# Nanobody swaps against TsaE

The target is the bacterial tRNA threonylcarbamoyladenosine biosynthesis protein TsaE.

Target sequence: MSSITSTSAEETVAHGQTVAATLRRGDVLALSGELGAGKTHFVKGLAAGLGAPVSVTSPTFTLIHEYAGGRLPLYHFDFYRLDDADAALRIGLDEYLFGDGVCVIEWAEKFPALLPPHTRWLRFTHRDDGARVIEESPAP

Starting nanobody, numbered sequentially along the chain: QVQLQESGGGLVQAGGSLRLSCVASGRTFSNYSTVWFRQAPGKERKFVAAINDEITDYAESVKGRFTISRDNAKNTVHLQMNSLKPEDTAVYYCHSINFGERRAYWGKGTQVTVSS

Modelled complex:
Amino acid sequence: MSSITSTSAEETVAHGQTVAATLRRGDVLALSGELGAGKTHFVKGLAAGLGAPVSVTSPTFTLIHEYAGGRLPLYHFDFYRLDDADAALRIGLDEYLFGDGVCVIEWAEKFPALLPPHTRWLRFTHRDDGARVIEESPAP
Amino acid sequence: QVQLQESGGGLVQAGGSLRLSCVASGRTFSNYSTVWFRQAPGKERKFVAAINDEITDYAESVKGRFTISRDNAKNTVHLQMNSLKPEDTAVYYCHSINFGERRAYWGKGTQVTVSS
Repeated sequence: MSSITSTSAEETVAHGQTVAATLRRGDVLALSGELGAGKTHFVKGLAAGLGAPVSVTSPTFTLIHEYAGGRLPLYHFDFYRLDDADAALRIGLDEYLFGDGVCVIEWAEKFPALLPPHTRWLRFTHRDDGARVIEESPAP
Repeated sequence: QVQLQESGGGLVQAGGSLRLSCVASGRTFSNYSTVWFRQAPGKERKFVAAINDEITDYAESVKGRFTISRDNAKNTVHLQMNSLKPEDTAVYYCHSINFGERRAYWGKGTQVTVSS
């Protein structure tokens, strides 16, 4: 169970770059935690660590962003606005899970039963001193 | 060749219970998720419950009344539906996402009708 403490957006991005080095085709990263806990900054780190020459933005309204051009395609989901598991399937979640890249999913705890057993769960929490804690956790 | 078959639907009075089954015929699945959906006439399909290994998830409208479970020996997933309401009337579909085979399957559905 790894855990790190981040005190800035830059440290969160750097941690994402470190995690990107461990990614393989078919991997799924499930990000849980409250708004503002650093999930999208972490995804910026993943994309940078994979060498993708693109800007990462939150897919809260678009639901899916695809970042190509790096070592692996990165498929970035945000479940926040999805009403139910059927909405996730209608946007093609299973096709991306079966695809040639890596899925990273913000608010993944909304539909945990849709994700494969090898999913890596990362929990993002705020501390009272303003730091963020990023830790690997069991599925919720 | 894999086929999903739902069973256990029928007519029941409000407050009653039904137990739905979803059986996958053909090869034994490993590493899969099963999701129950329901669709009332003229309405969009809605999520009911899902199970993947020991992880379960429920729509808010059924929490505490419905229980999803898996019988690996029979390659069967069950949906126990208690305290049924007229609003639960729908065709219930099972959907299987097999991560090992990297394929997904749909059943043909079973009708549940809850009379007031």

All structures and binding effects described here come from computation, not measurement.

1. The swap is A to T at position 104, in the binder's CDR3. For this variant, the interface with the target is predicted to bind better than that of the starting design. A104 only grazes target D94 and F98, whereas T104 rests against D94. The slightly larger side chain probably reaches a helical surface that alanine leaves uncovered. T104 is kept, and this design becomes the reference for the next round.

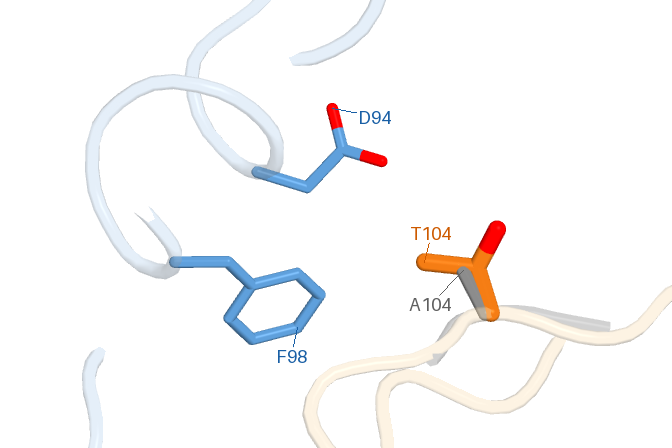
A to T at position 104 beside target D94 and F98, with the old side chain gray, the new one orange and target residues blue. Here and below, any dashes link polar atoms that lie close in one sampled model; the text follows the consensus of the predictions, so the two can differ.

2. The binder with N to T at position 52 (CDR2) and I to E at position 97 (CDR3) is a weaker predicted hit than the reference. T52 trades a hydrogen bond to the target's L115 backbone for one to the A113 backbone, and reaches target P117. E97 still lies against target F98 but brings a negative charge near target D94. Elsewhere, binder S33 loses its hydrogen bond to A113, binder F37 leaves target D86, and binder F99 exchanges target L115 for L97. Binder K46 also approaches the like-charged target R90. Charge repulsion is a plausible cost, though the swaps are not tested separately. Neither is kept.

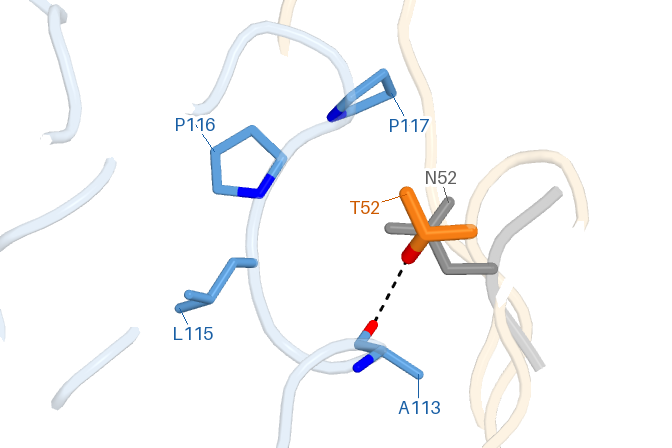
N to T at position 52, with target A113, L115, P116 and P117.

3. This round concerns S to T at position 33 (CDR1) and N to L at position 52 (CDR2): predicted binding improves. T33 preserves the serine's hydrogen bond to the backbone of target A113. L52 gives up the asparagine's bond to the target's L115 backbone, stays against A113 and adds contact with target P117. Leucine suits the nonpolar surfaces of alanine and proline, which may outweigh the lost bond, but T33 could share the credit. Both swaps enter the reference.

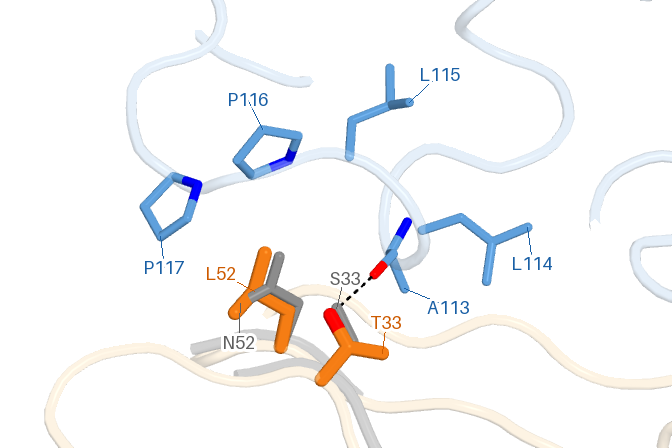
N to L at position 52 and S to T at position 33, with the target stretch from A113 to P117.

4. Both swaps fall in CDR2: A to H at position 50 and I to L at position 55. For this variant, the modelled interface binds far worse than that of the reference. A50 only brushes target A113, while H50 presses against A113 and L114. L55 covers target P112 and A113, as the isoleucine does. Nearby, binder L52 loses target P117, and binder D57 loses target F111 and P112. The bulky histidine may be pushing its neighbours off the target, although the changed branching at position 55 could also matter. The reference stands.

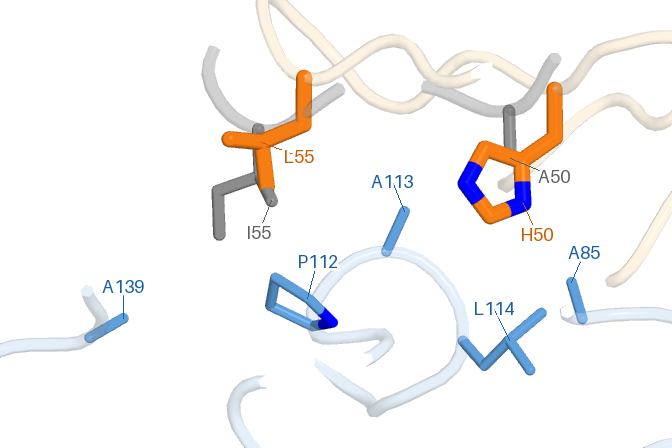
A to H at position 50 and I to L at position 55, with target residues including P112, A113 and L114.

5. The binder with V to A at position 35 (CDR1) and I to V at position 97 (CDR3) is computed to be a far weaker hit than the reference. In the reference, V35 lightly touches target L114 and I97 sits against target F98. The variant cannot be placed reliably on the target, so it offers no contacts to compare. Both swaps shorten a hydrophobic side chain, which might loosen the fit to F98 or weaken the support beneath the binding loops. V35 and I97 stay.

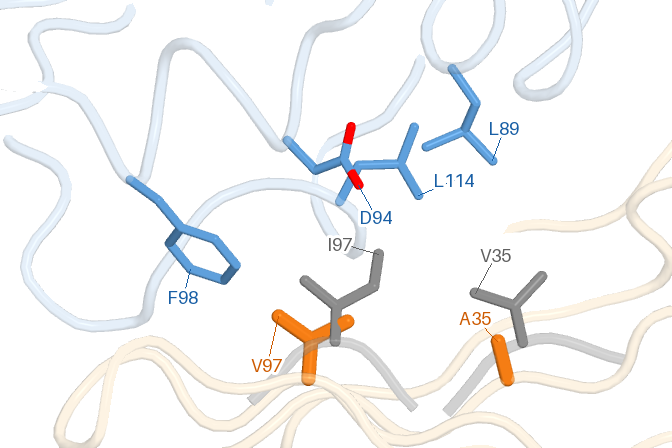
V to A at position 35 and I to V at position 97, with target L89, D94, F98 and L114.

6. Here the swaps are D to N at position 53 (CDR2) and F to W at position 99 (CDR3): modelled binding improves. Position 53 makes no lasting contact with the target in either form. Binder F99 lies against target F98, L115, P116 and P117, and W99 keeps all of these while adding L97 and L114. The larger indole ring appears to span more of the hydrophobic patch formed by these two target segments. That makes tryptophan the likelier source of the gain, though removing a charge at position 53 may contribute. Both swaps are carried forward.

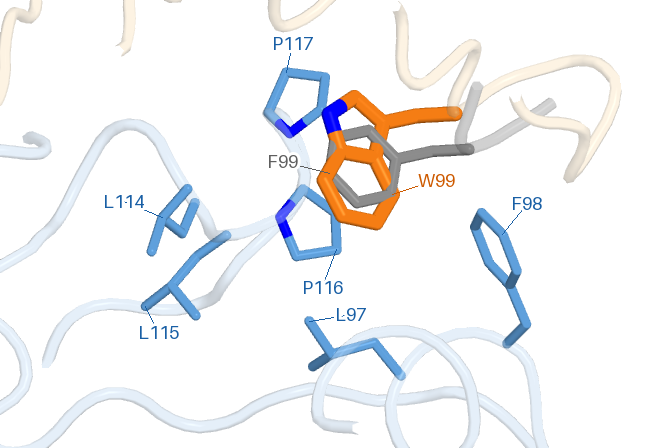
F to W at position 99, with target L97, F98 and L114 through P117.

7. For the variant with N to D at position 98, in CDR3, the interface is predicted to bind about as well as that of the reference. Asparagine and aspartate alike only skim target F98. The two are similar in shape, and the added charge probably sits too far to the side of the interface to matter much. The binder keeps N98.

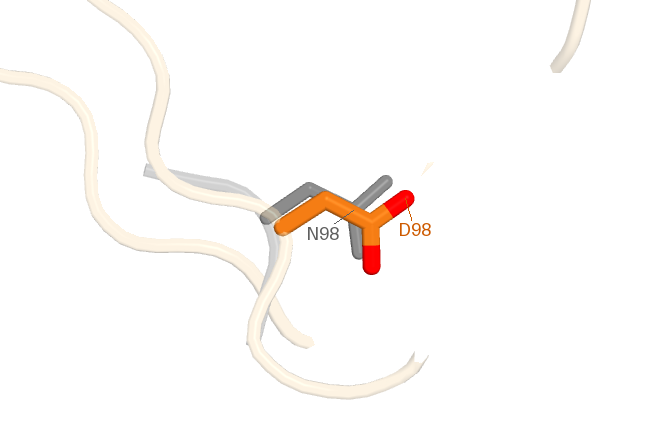
N to D at position 98, with no target residue near enough to be drawn.

8. The binder with L to G at position 52, in CDR2, is a far weaker predicted hit than the reference. L52 covers target A113 and P117, whereas glycine retains only a faint contact with A113. This single swap shows how much the design depends on position 52. The loss of nonpolar contact is the simplest explanation, and glycine may also make the loop more flexible. L52 stays.

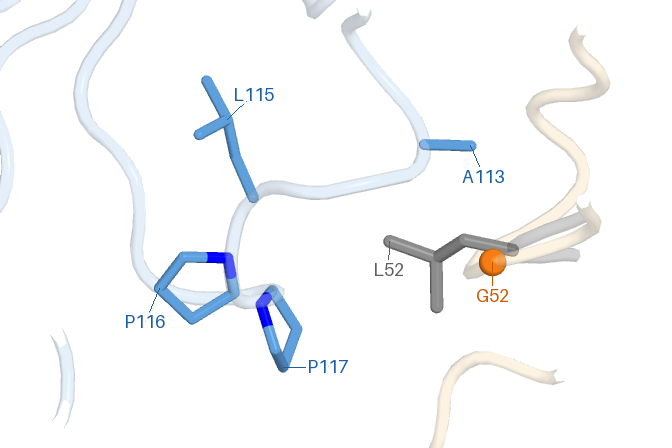
L to G at position 52, with target A113, L115, P116 and P117.

9. The swap in this round is W to M at position 99, in CDR3: computed binding worsens sharply. W99 spans target L97, F98 and L114 through P117, while the methionine variant has no dependable bound arrangement. Methionine is hydrophobic too, but it is narrow and flexible. The result suggests that this patch needs a broad, rigid surface as well as nonpolar character. The reference keeps W99.

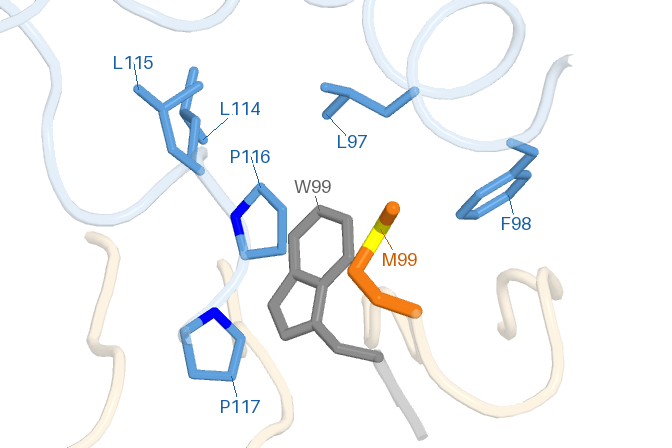
W to M at position 99, with target L97, F98 and L114 through P117.

10. For the variant with R to T at position 102, in CDR3, the modelled interface binds much like that of the reference. R102 leans on target F98 and forms a hydrogen bond to its backbone. T102 keeps the contact without the bond. Neither that bond nor the positive charge seems to add much, perhaps because water can take the arginine's place as a bonding partner. R102 is retained.

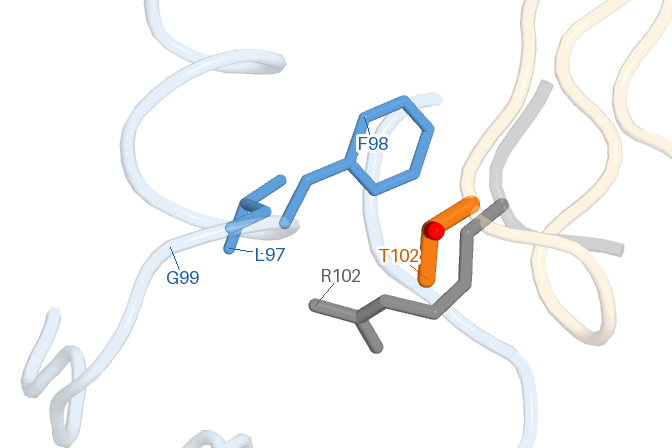
R to T at position 102, with target L97, F98 and G99.

11. The binder with D to I at position 57 (CDR2) and W to V at position 99 (CDR3) is predicted to be a far weaker hit than the reference. In the reference, D57 lies along target F111, P112 and A113 and bonds to the A113 backbone, while W99 covers the hydrophobic patch. The variant's placement is too uncertain for its contacts to be read. Given round 9, the loss of tryptophan is the likely cause, since valine is smaller even than methionine. The effect of I57 cannot be separated out here. Both swaps are dropped.

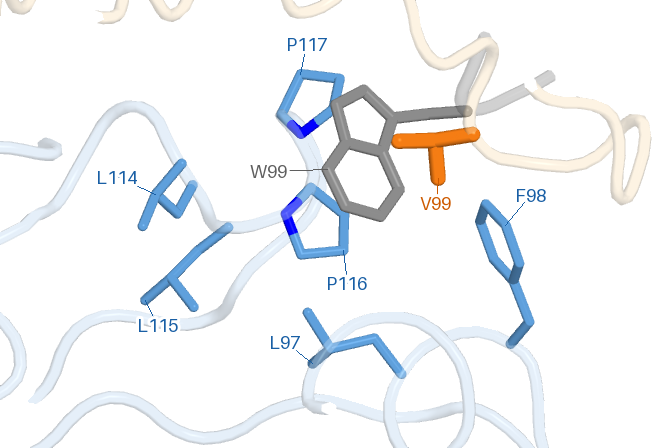
W to V at position 99, overlaid on the earlier design's pose, with target L97, F98 and L114 through P117.

12. This round pairs I to V at position 51 (CDR2) with T to K at position 104 (CDR3): predicted binding holds about level. Either residue at position 51 only grazes target A113. In the current reference, T104 rests on target F98. K104 touches both F98 and D94, forming a salt bridge with the latter. The added contacts bring no clear gain, possibly because stripping water from the charges and restraining a long lysine offset the attraction. The reference is unchanged.

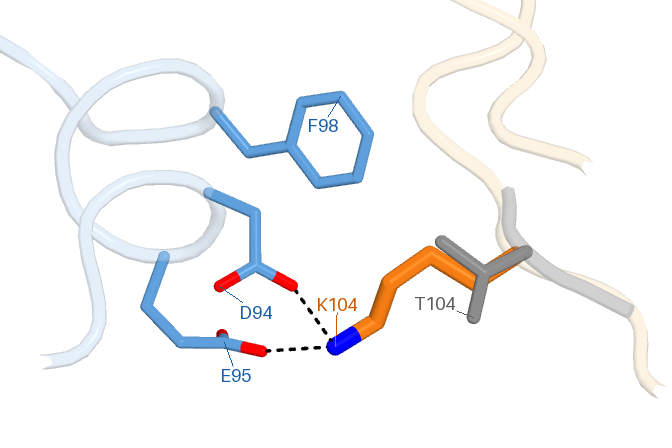
T to K at position 104, with target D94, E95 and F98.

13. The swaps W to F at position 99 and T to A at position 104 restore the starting CDR3. For this variant, the interface is computed to bind far worse than that of the reference. F99 keeps target L97, F98, L115 and P116 but loses L114 and P117. A104 gives up the threonine's contact with target F98, and binder N31 also slips off P117. The result agrees with rounds 1 and 6 and suggests that the smaller side chains leave gaps, though it does not divide the loss between them. W99 and T104 stay.

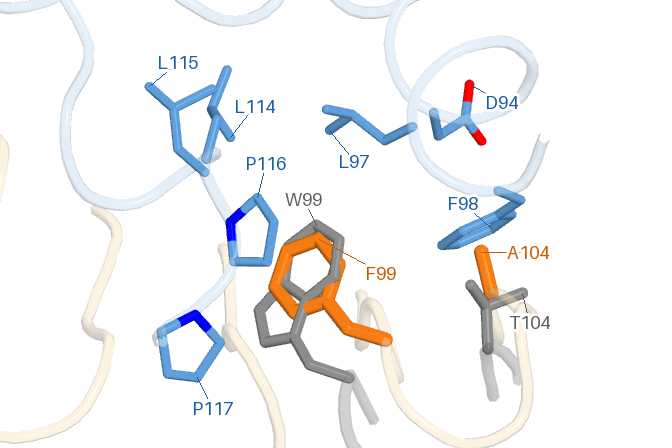
W to F at position 99 and T to A at position 104, with target D94, L97, F98 and L114 through P117.

14. The binder with Y to V at position 32 (CDR1) and D to I at position 57 (CDR2) is a stronger predicted hit than the reference. Position 32 has no stable contact with the target before or after. I57 loses the aspartate's hydrogen bond to the target's A113 backbone, stays against F111, P112 and A113, and extends to L114. A hydrophobic side chain probably suits this nonpolar stretch better than a carboxylate, although an indirect effect of V32 remains possible. The result also supports blaming V99 for the loss in round 11. Both swaps join the reference.

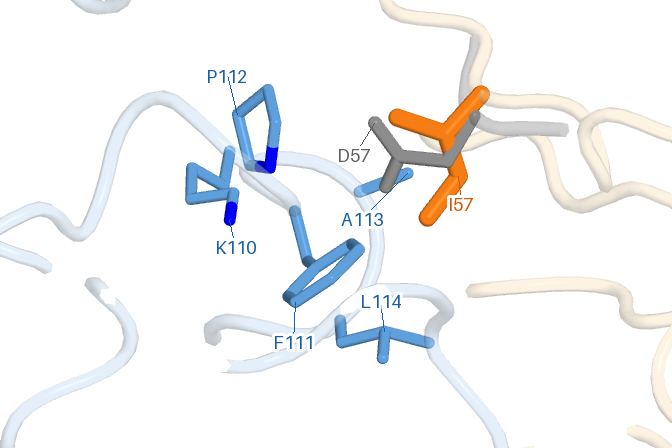
D to I at position 57, with the target stretch from K110 to L114.

15. The swap here is R to N at position 102, in CDR3: modelled binding stays about the same. In the current reference, R102 rests on target F98 and bonds to the backbone of both F98 and G99. N102 keeps the contact and the bond with F98 but loses G99. As in round 10, a shorter polar residue that still reaches F98 appears sufficient. The reference keeps R102.

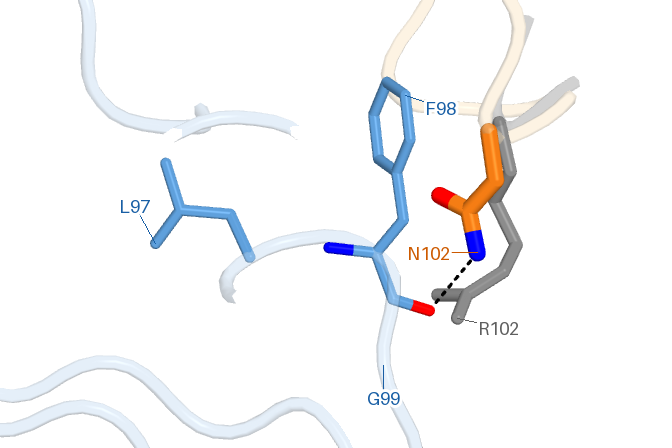
R to N at position 102, with target L97, F98 and G99.

The best design overall comes from round 14. It carries V32, T33, L52, N53, I57, W99 and T104 in place of the starting residues, and is predicted to bind far better than the start, with a confidently modelled interface.

Final sequence: QVQLQESGGGLVQAGGSLRLSCVASGRTFSNVTTVWFRQAPGKERKFVAAILNEITIYAESVKGRFTISRDNAKNTVHLQMNSLKPEDTAVYYCHSINWGERRTYWGKGTQVTVSS

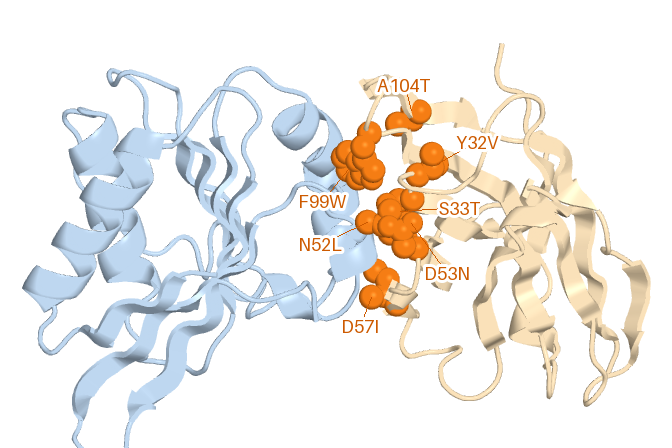
The whole final complex, with the target pale blue, the binder pale orange and the side chains that differ from the start as orange spheres.

Against TsaE, the predictions favor close hydrophobic coverage of target L97, F98 and the stretch from F111 to P117. The clearest requirements on the binder are tryptophan at position 99, bridging the two segments, and a substantial nonpolar side chain such as leucine at position 52, over target A113 and P117. Binder I55 and I57 extend the coverage around target P112 and A113, and binder I97 meets target F98, although these positions are only tested alongside other swaps. In the framework, F37 and F47 rest on target L89 and A85, respectively.

Around this core, the favored design has a small hydroxyl-bearing residue at position 33, bonded to the target's A113 backbone. Position 102 accepts arginine, threonine or asparagine, all of which reach target F98. Position 104 does better with threonine than alanine, and a salt bridge from there shows no clear advantage.

The predictions argue against shrinking positions 52 or 99. With less certainty, because the swaps come in pairs, they also argue against bulk at position 50, trimming positions 35 and 97 together, and placing a negative charge at position 97 near target D94.